# Edits to a nanobody against a DUF4258 domain-containing protein

The starting design is a 116-residue nanobody modelled against the strands and adjoining loops of a DUF4258 domain-containing protein from the Parcubacteria group. All structures and binding effects here are computed, not measured, and may be mistaken.

Target sequence: MKNFRKAKEFFWTNHAQRKMRFYRLSESRVKRVLHTPKRVEQGIAPDTAAMMQRAGTLKHPYEIWVMVQDTDKHRKIISAWRYPGTTKPGEPLPEEILREVELSIKQ

Starting design: QLQLVESGGGLVQAGGSLRLSCTASGSIYLMGWFRQGPGKEREFVAVIIWRKNFNYYVDSVKGRFTISRDNAKNTLYLQMNSLKSEDTAVYYCAAQTRGSGDWEYWGKGTRVTVSS

Backbone model:
Amino acid sequence: MKNFRKAKEFFWTNHAQRKMRFYRLSESRVKRVLHTPKRVEQGIAPDTAAMMQRAGTLKHPYEIWVMVQDTDKHRKIISAWRYPGTTKPGEPLPEEILREVELSIKQ
Amino acid sequence: QLQLVESGGGLVQAGGSLRLSCTASGSIYLMGWFRQGPGKEREFVAVIIWRKNFNYYVDSVKGRFTISRDNAKNTLYLQMNSLKSEDTAVYYCAAQTRGSGDWEYWGKGTRVTVSS
């Protein structure tokens, strides 16, 4: 039997698309982070989350991050980036990333 | 050496409700629920940052599931309403401490079966 599922609507902001091109992150890679995150931090606002997966190698580790906003209708992708190295739980998100997202939300 | 003990799974008809619990034996930064359905990979369901008023859900459960905590009992909850057959899975409680940086601690799981 084929289950009919409500389509999961992704909304990709212009800012997120620019960051994805810059960091060479596909939609599939971003969706994989959201499906099985290794860590979740609070995003720029109470209704946003920053989700992460580890990437790279043991010698050259990095993290792939996706900032997403909860809405009733969409999963809104606000930004995505690669962070060189590793971060610790509760460590503040990079100020440059937060500033860029804040500016993009105001547009 | 954080230990997690889940409870509350069972058999329920579609449209019904269940409440899962997970009691932790120590200090927590992040707790959440994962699930693994028959023949599927384990997937994220919901998370709460323990000391903040912040939680987040996978899209398929938003509006139906509510994650919460009782700080005094060091217990995580998942209230599951409007259950569907695709919610059938073993549900796992998972946790991170500030020192881990990954889902280091897992419960043994509690089975939820949703019948039509």
């Amino acid at each position: 039997m084929k289950n009919f599922r409500k389509a999961k609507e992704f909304f990709w902001t212009n800012h997120a698309q620019r960051k994805m091109r810059f960091y060479r992150l596909s939609e599939s890679r971003v969706k994989r982070v959201l499906h099985t995150p290794k860590r979740v931090e609070q995003g720029i606002a109470p209704d946003t989350a920053a989700m992460m997966q580890r990437a790279g190698t043991l010698k050259h580790p990095y993290e792939i991050w996706v900032m997403v906003q909860d809405t009733d209708k969409h999963r809104k992708i606000i930004s995505a980036w690669r962070y060189p190295g590793t971060t610790k739980p509760g460590e503040p998100l990079p100020e440059e990333i937060l500033r860029e997202v804040e500016l993009s939300i105001k547009q | 050496q954080l230990q997690l003990v889940e409870s509350g799974g069972g058999l329920v008809q579609a449209g019904g409700s269940l409440r899962l619990s997970c009691t932790a034996s120590g200090s927590i930064y992040l707790m959440g629920w994962f699930r693994q359905g028959p023949g599927k990979e384990r997937e994220f369901v919901a998370v709460i940052i323990w000391r903040k008023n912040f939680n987040y859900y996978v899209d398929s459960v938003k509006g139906r599931f509510t994650i919460s905590r009782d700080n005094a009992k060091n217990t995580l909850y998942l209230q599951m309403n409007s259950l569907k057959s695709e919610d059938t899975a073993v549900y796992y409680c998972a946790a991170q401490t500030r020192g881990s940086g990954d889902w280091e601690y897992w419960g043994k799981g509690t089975r939820v079966t949703v019948s039509s």

Numbering runs sequentially along each chain, not by an antibody scheme. Binder Tyr29 lies against target Glu41, Pro89 and Gly90, while binder Phe44 pairs its backbone with target His35. Binder Phe54 and Tyr56 cover the strand surface around target Ala49, and binder Trp103 rests on target Lys38.

## Trial 1: L30R+R98K

Relative to the starting baseline, L30R+R98K greatly weakens the predicted association. Binder Leu30 originally grazes target Arg39 and Val40, and binder Arg98 hydrogen-bonds to the backbone of target Pro89. The variant cannot be placed reliably. Repulsion near target Arg39 is plausible, but the two edits are not separated.

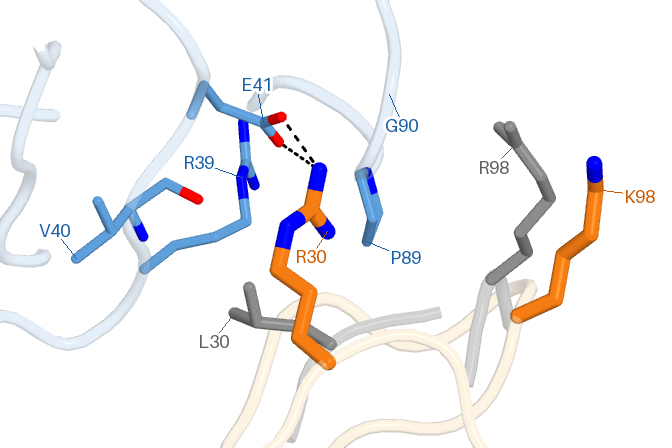
L30R+R98K near target Arg39, Val40 and Pro89, with old side chains gray, new ones orange and target residues blue. Dashes in these pictures mark polar contacts in a single prediction; the description keeps to bonds found in a majority of the models.

## Trial 2: Y29F

Predicted binding after Y29F is far worse than that of the baseline. Binder Tyr29 hydrogen-bonds to target Glu41 and the Gly90 backbone. Phenylalanine keeps the ring but lacks the hydroxyl, and no dependable pose emerges, suggesting that these bonds help anchor the binder.

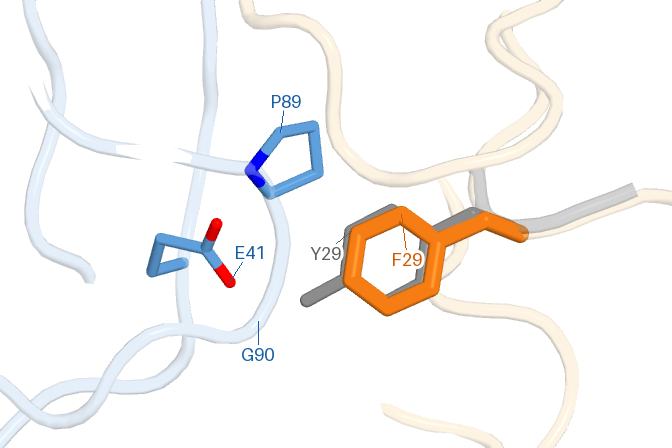
Y29F laid onto the baseline pose beside target Glu41, Pro89 and Gly90.

## Trial 3: Y29N

On this prediction, Y29N would make binding much weaker. The binder's placement becomes uncertain. Asparagine can donate hydrogen bonds, but is probably too short to reproduce tyrosine's reach and packing across target Glu41, Pro89 and Gly90.

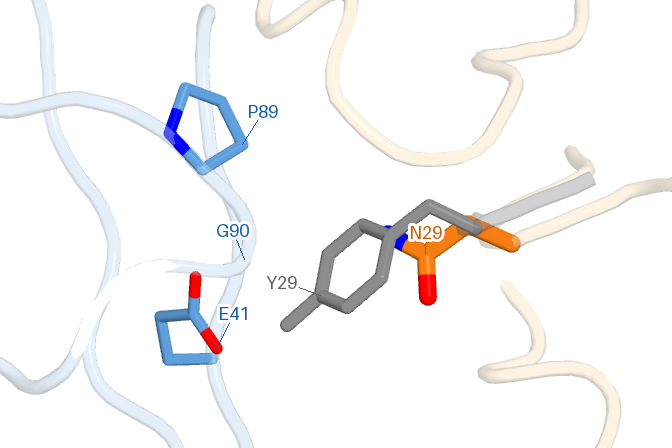
Y29N beside target Glu41, Pro89 and Gly90.

## Trial 4: Y56F+W103F

The Y56F+W103F variant is predicted to bind better and becomes the baseline. Binder Phe56 gives up a hydrogen bond to target Arg75 but keeps its packing, including on the nonpolar Ala49, Met51 and Val68. Binder Phe103 pairs backbones with target Lys38 and lies against Val40, replacing tryptophan's bond to the Pro37 backbone. Elsewhere, binder Tyr29 loses its hold on target Pro89 and Gly90. Neither edit can be credited alone.

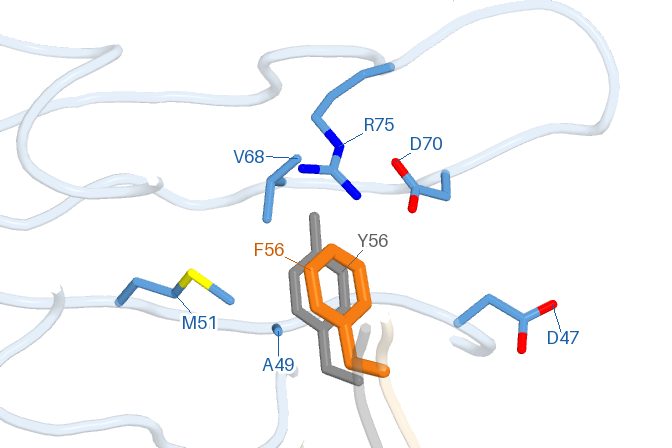
Y56F among target Ala49, Met51, Val68 and Arg75.

## Trial 5: F54R+G101D

As for F54R+G101D, the modelled binder ends up binding far worse. In the baseline, binder Phe54 covers target Gln42 and Asp47 through Ala49, and the backbone of binder Gly101 bonds to target Arg39. The variant has no reliable pose, perhaps through loss of aromatic packing, glycine's flexibility or both.

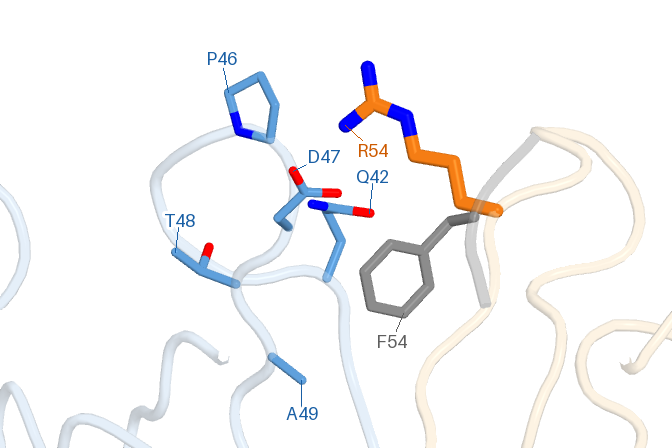
F54R near target Gln42, Asp47, Thr48 and Ala49.

## Trial 6: D102A

Relative to the baseline, D102A sharply weakens the computed association. Binder Asp102 touches target Lys38 and forms salt bridges with Arg39 and Arg54. With alanine the pose is uncertain, which suggests that this basic patch needs an opposing charge.

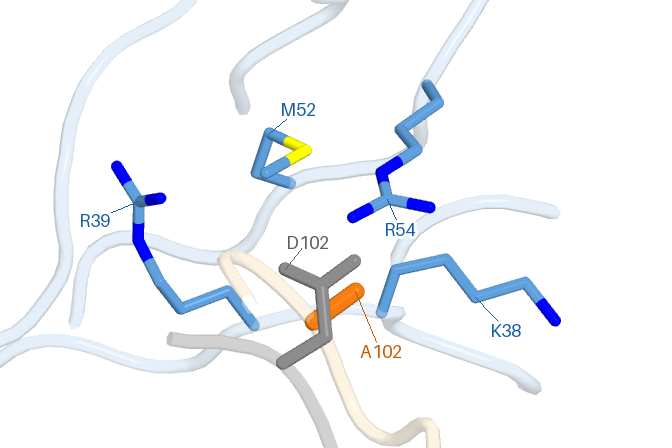
D102A beside target Lys38, Arg39 and Arg54.

## Trial 7: L30D+F54V

Binding after L30D+F54V is expected to fall far below the baseline. Binder Asp30 loses leucine's contact with target Val40, and binder Val54 reaches only target Gln42. The bond from binder Tyr29 to target Glu41 also disappears. Reduced nonpolar coverage at either position could be responsible.

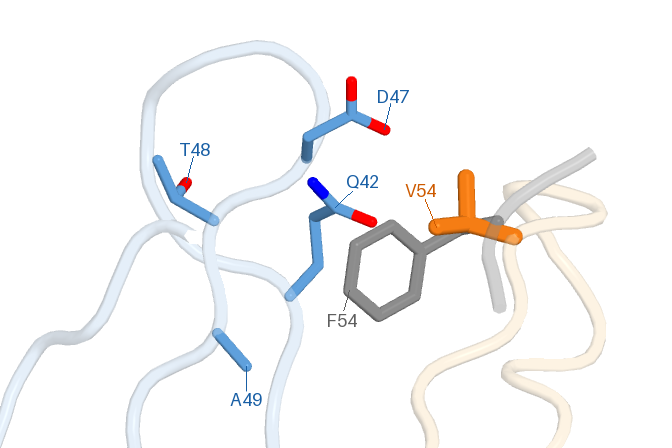
F54V near target Gln42, Asp47, Thr48 and Ala49.

## Trial 8: I49N

On this prediction, I49N would make binding stronger, and it joins the baseline. Binder Ile49 rests against target Gln42, whereas asparagine only brushes it. A polar side chain may suit this neighbor better, but no contact is gained to explain the improvement.

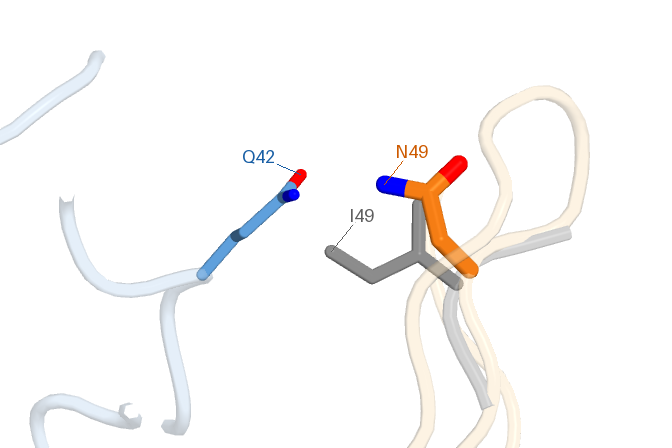
I49N beside target Gln42.

## Trial 9: F54Y+F56L

The F54Y+F56L variant is predicted to bind far worse. Binder Phe54 and Phe56 both meet target Ala49, with the latter ring extending across target Met51 and Val68. No trustworthy pose remains. Either the added hydroxyl or leucine's smaller surface might disturb this fit.

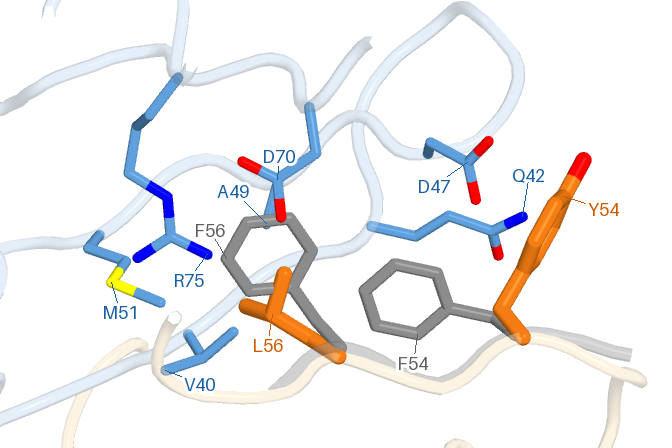
F54Y+F56L laid onto the baseline pose near target Gln42, Ala49, Met51 and Arg75.

## Trial 10: D102Y

As for D102Y, predicted binding ends up much worse. Binder Tyr102 lies against target Lys38, Met52 and Arg54, but both salt bridges are gone. Together with D102A, this implies that packing cannot substitute for negative charge here.

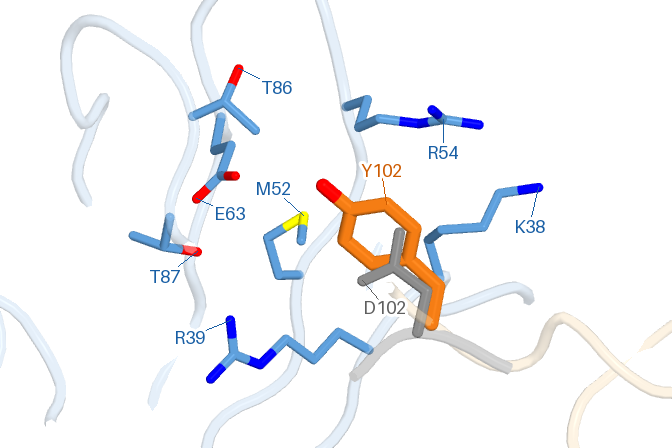
D102Y among target Lys38, Arg39, Met52 and Arg54.

## Trial 11: Q96E

Relative to the baseline, Q96E greatly weakens the modelled association. Binder Gln96 contacts target Arg39 and hydrogen-bonds to the Val40 backbone, while the variant cannot be positioned with confidence. Glutamate is similar in size, so the likely cost is its charge, possibly through burial or proximity to target Glu41.

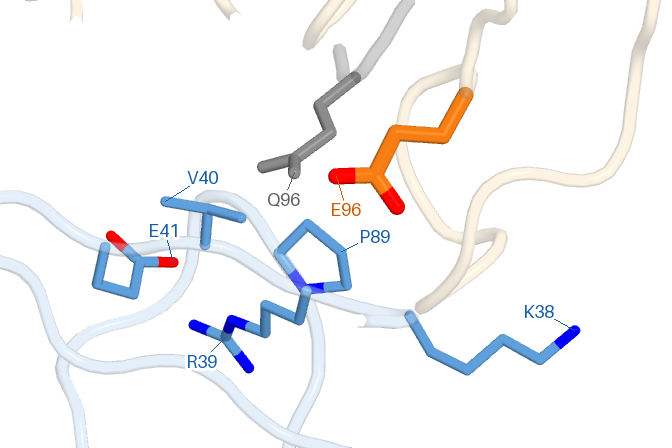
Q96E near target Arg39, Val40 and Glu41.

## Trial 12: S100T

Predicted binding after S100T is on par with the baseline, which keeps serine. Neither residue contacts the target consistently, so the extra methyl group probably has little to act on.

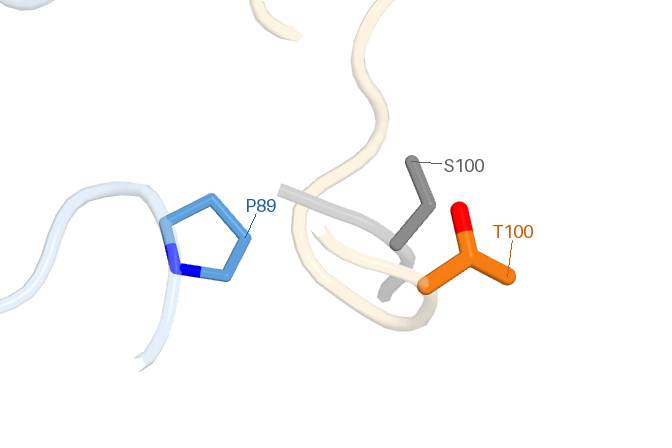
S100T with target Pro89.

## Trial 13: R98V

On this prediction, R98V would leave binding about the same, and it is not retained. Binder Arg98 now only skims target Pro89 and Gly90, and valine makes no lasting contact. This tolerance points tentatively to L30R as the harmful edit in trial 1, although the baseline has since changed.

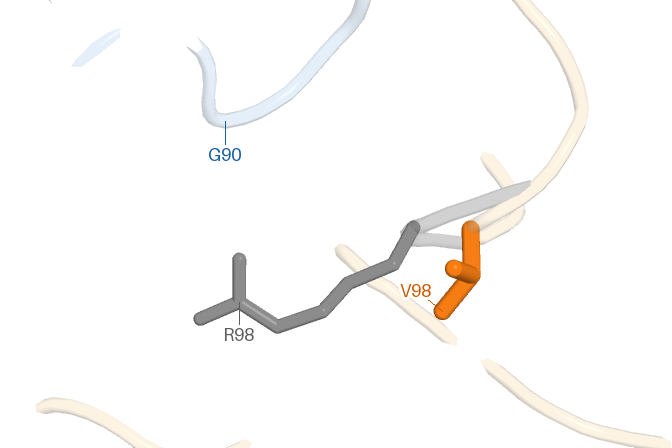
R98V with target Gly90.

## Trial 14: Q96A

The Q96A variant is computed to bind better and becomes the baseline. Alanine gives up glutamine's contacts with target Arg39 and Val40. However, binder Tyr29 regains its bond to the target Gly90 backbone, the backbone of binder Ser100 bonds to target Arg39, and binder Phe103 shifts its packing from target Val40 to Lys38. A small, neutral residue may let the surrounding loops settle.

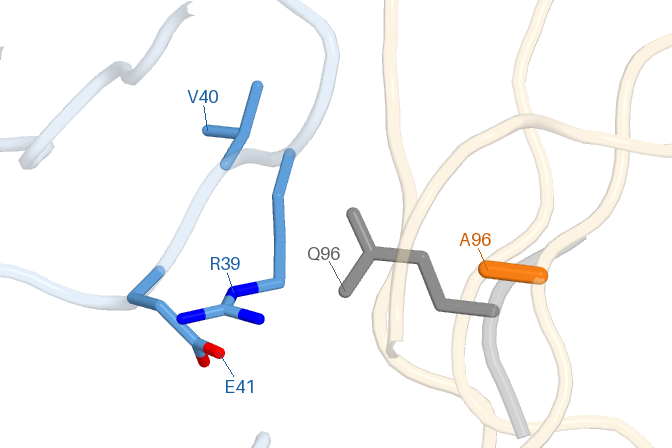
Q96A near target Arg39, Val40 and Glu41.

## Trial 15: Y29D

As for Y29D, the binder is expected to bind worse. Aspartate keeps none of tyrosine's contacts with target Glu41, Pro89 and Gly90. It is probably too short, and its charge may repel the glutamate.

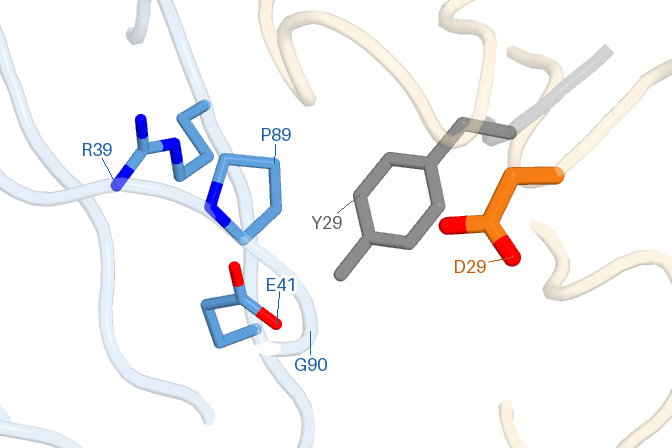
Y29D near target Glu41, Pro89 and Gly90.

## Trial 16: V47I+G99S

Relative to the baseline, V47I+G99S weakens the predicted association. Binder Ile47 meets target Val40 as valine does, and binder Ser99 loses a marginal contact with target Pro89. Binder Asp59 also approaches the like-charged target Asp70. These small shifts do not clearly explain the loss or assign it to either edit.

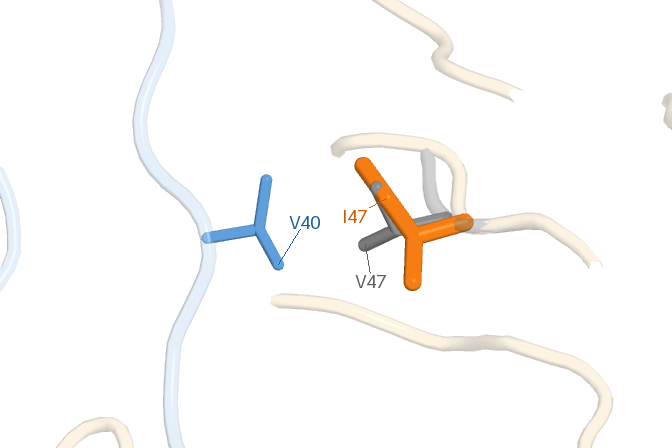
V47I beside target Val40.

## Trial 17: Y29N+F56L

Modelled binding after Y29N+F56L is far worse than that of the baseline. The edits remove the rings facing target Glu41 and Met51, respectively, and leave the pose unresolved. Y29N is damaging alone in trial 3, so the contribution of F56L remains unknown.

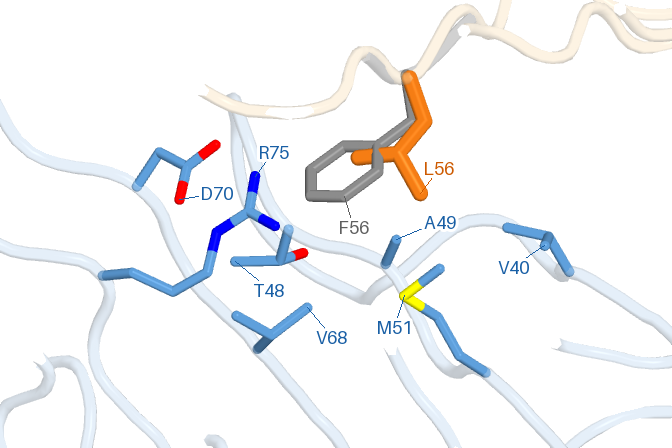
F56L laid onto the baseline pose near target Ala49, Met51, Val68 and Arg75.

## Trial 18: Y29E

On this prediction, Y29E would make binding much weaker. Although longer than aspartate, glutamate also holds no steady contact, plausibly because it lacks the ring and faces the acidic target Glu41. Binder Phe103 additionally loses its packing against target Lys38.

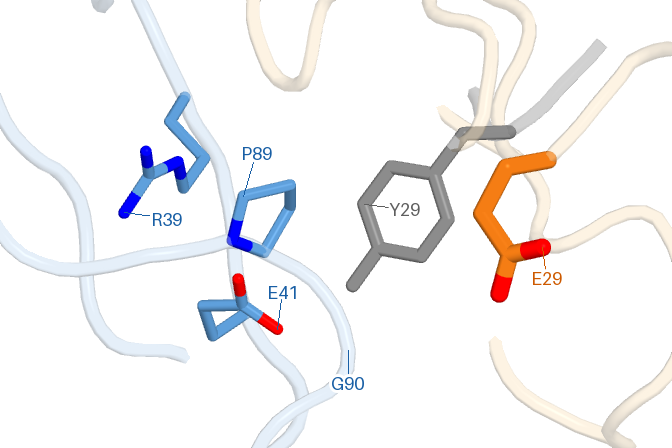
Y29E near target Glu41, Pro89 and Gly90.

## Y56F+W103F+I49N+Q96A

The best design carries these four edits. It is predicted to bind far better than the start, with a confidently modelled interface.

Final design: QLQLVESGGGLVQAGGSLRLSCTASGSIYLMGWFRQGPGKEREFVAVINWRKNFNFYVDSVKGRFTISRDNAKNTLYLQMNSLKSEDTAVYYCAAATRGSGDFEYWGKGTRVTVSS

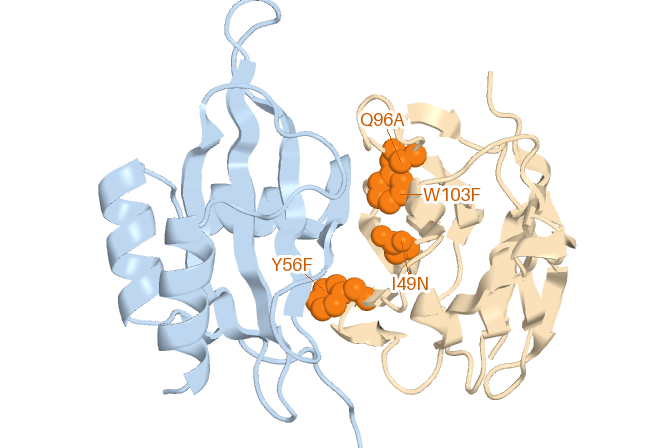
The final complex, with the target pale blue, the binder pale orange and side chains that differ from the start as orange spheres.

## What the target wants from a binder

The predictions favor tyrosine at binder position 29, supplying both ring and hydroxyl to target Glu41, Pro89 and Gly90, and aspartate at 102, facing the basic patch around target Arg54. Phenylalanines at binder positions 54 and 56 cover the strand surface around target Ala49, and another at 103 meets target Lys38, although their support comes only from paired edits. Binder Phe44 contacts target His35, Pro37 and Met51 but is untested.

The predictions also favor asparagine at binder position 49 and a small, neutral alanine at 96, while tolerating valine at 98 and threonine at 100. They argue against replacing binder Tyr29, removing the charge at 102 or introducing an acid at 96 and, less certainly, against charging position 30 or giving up the rings at 54 and 56.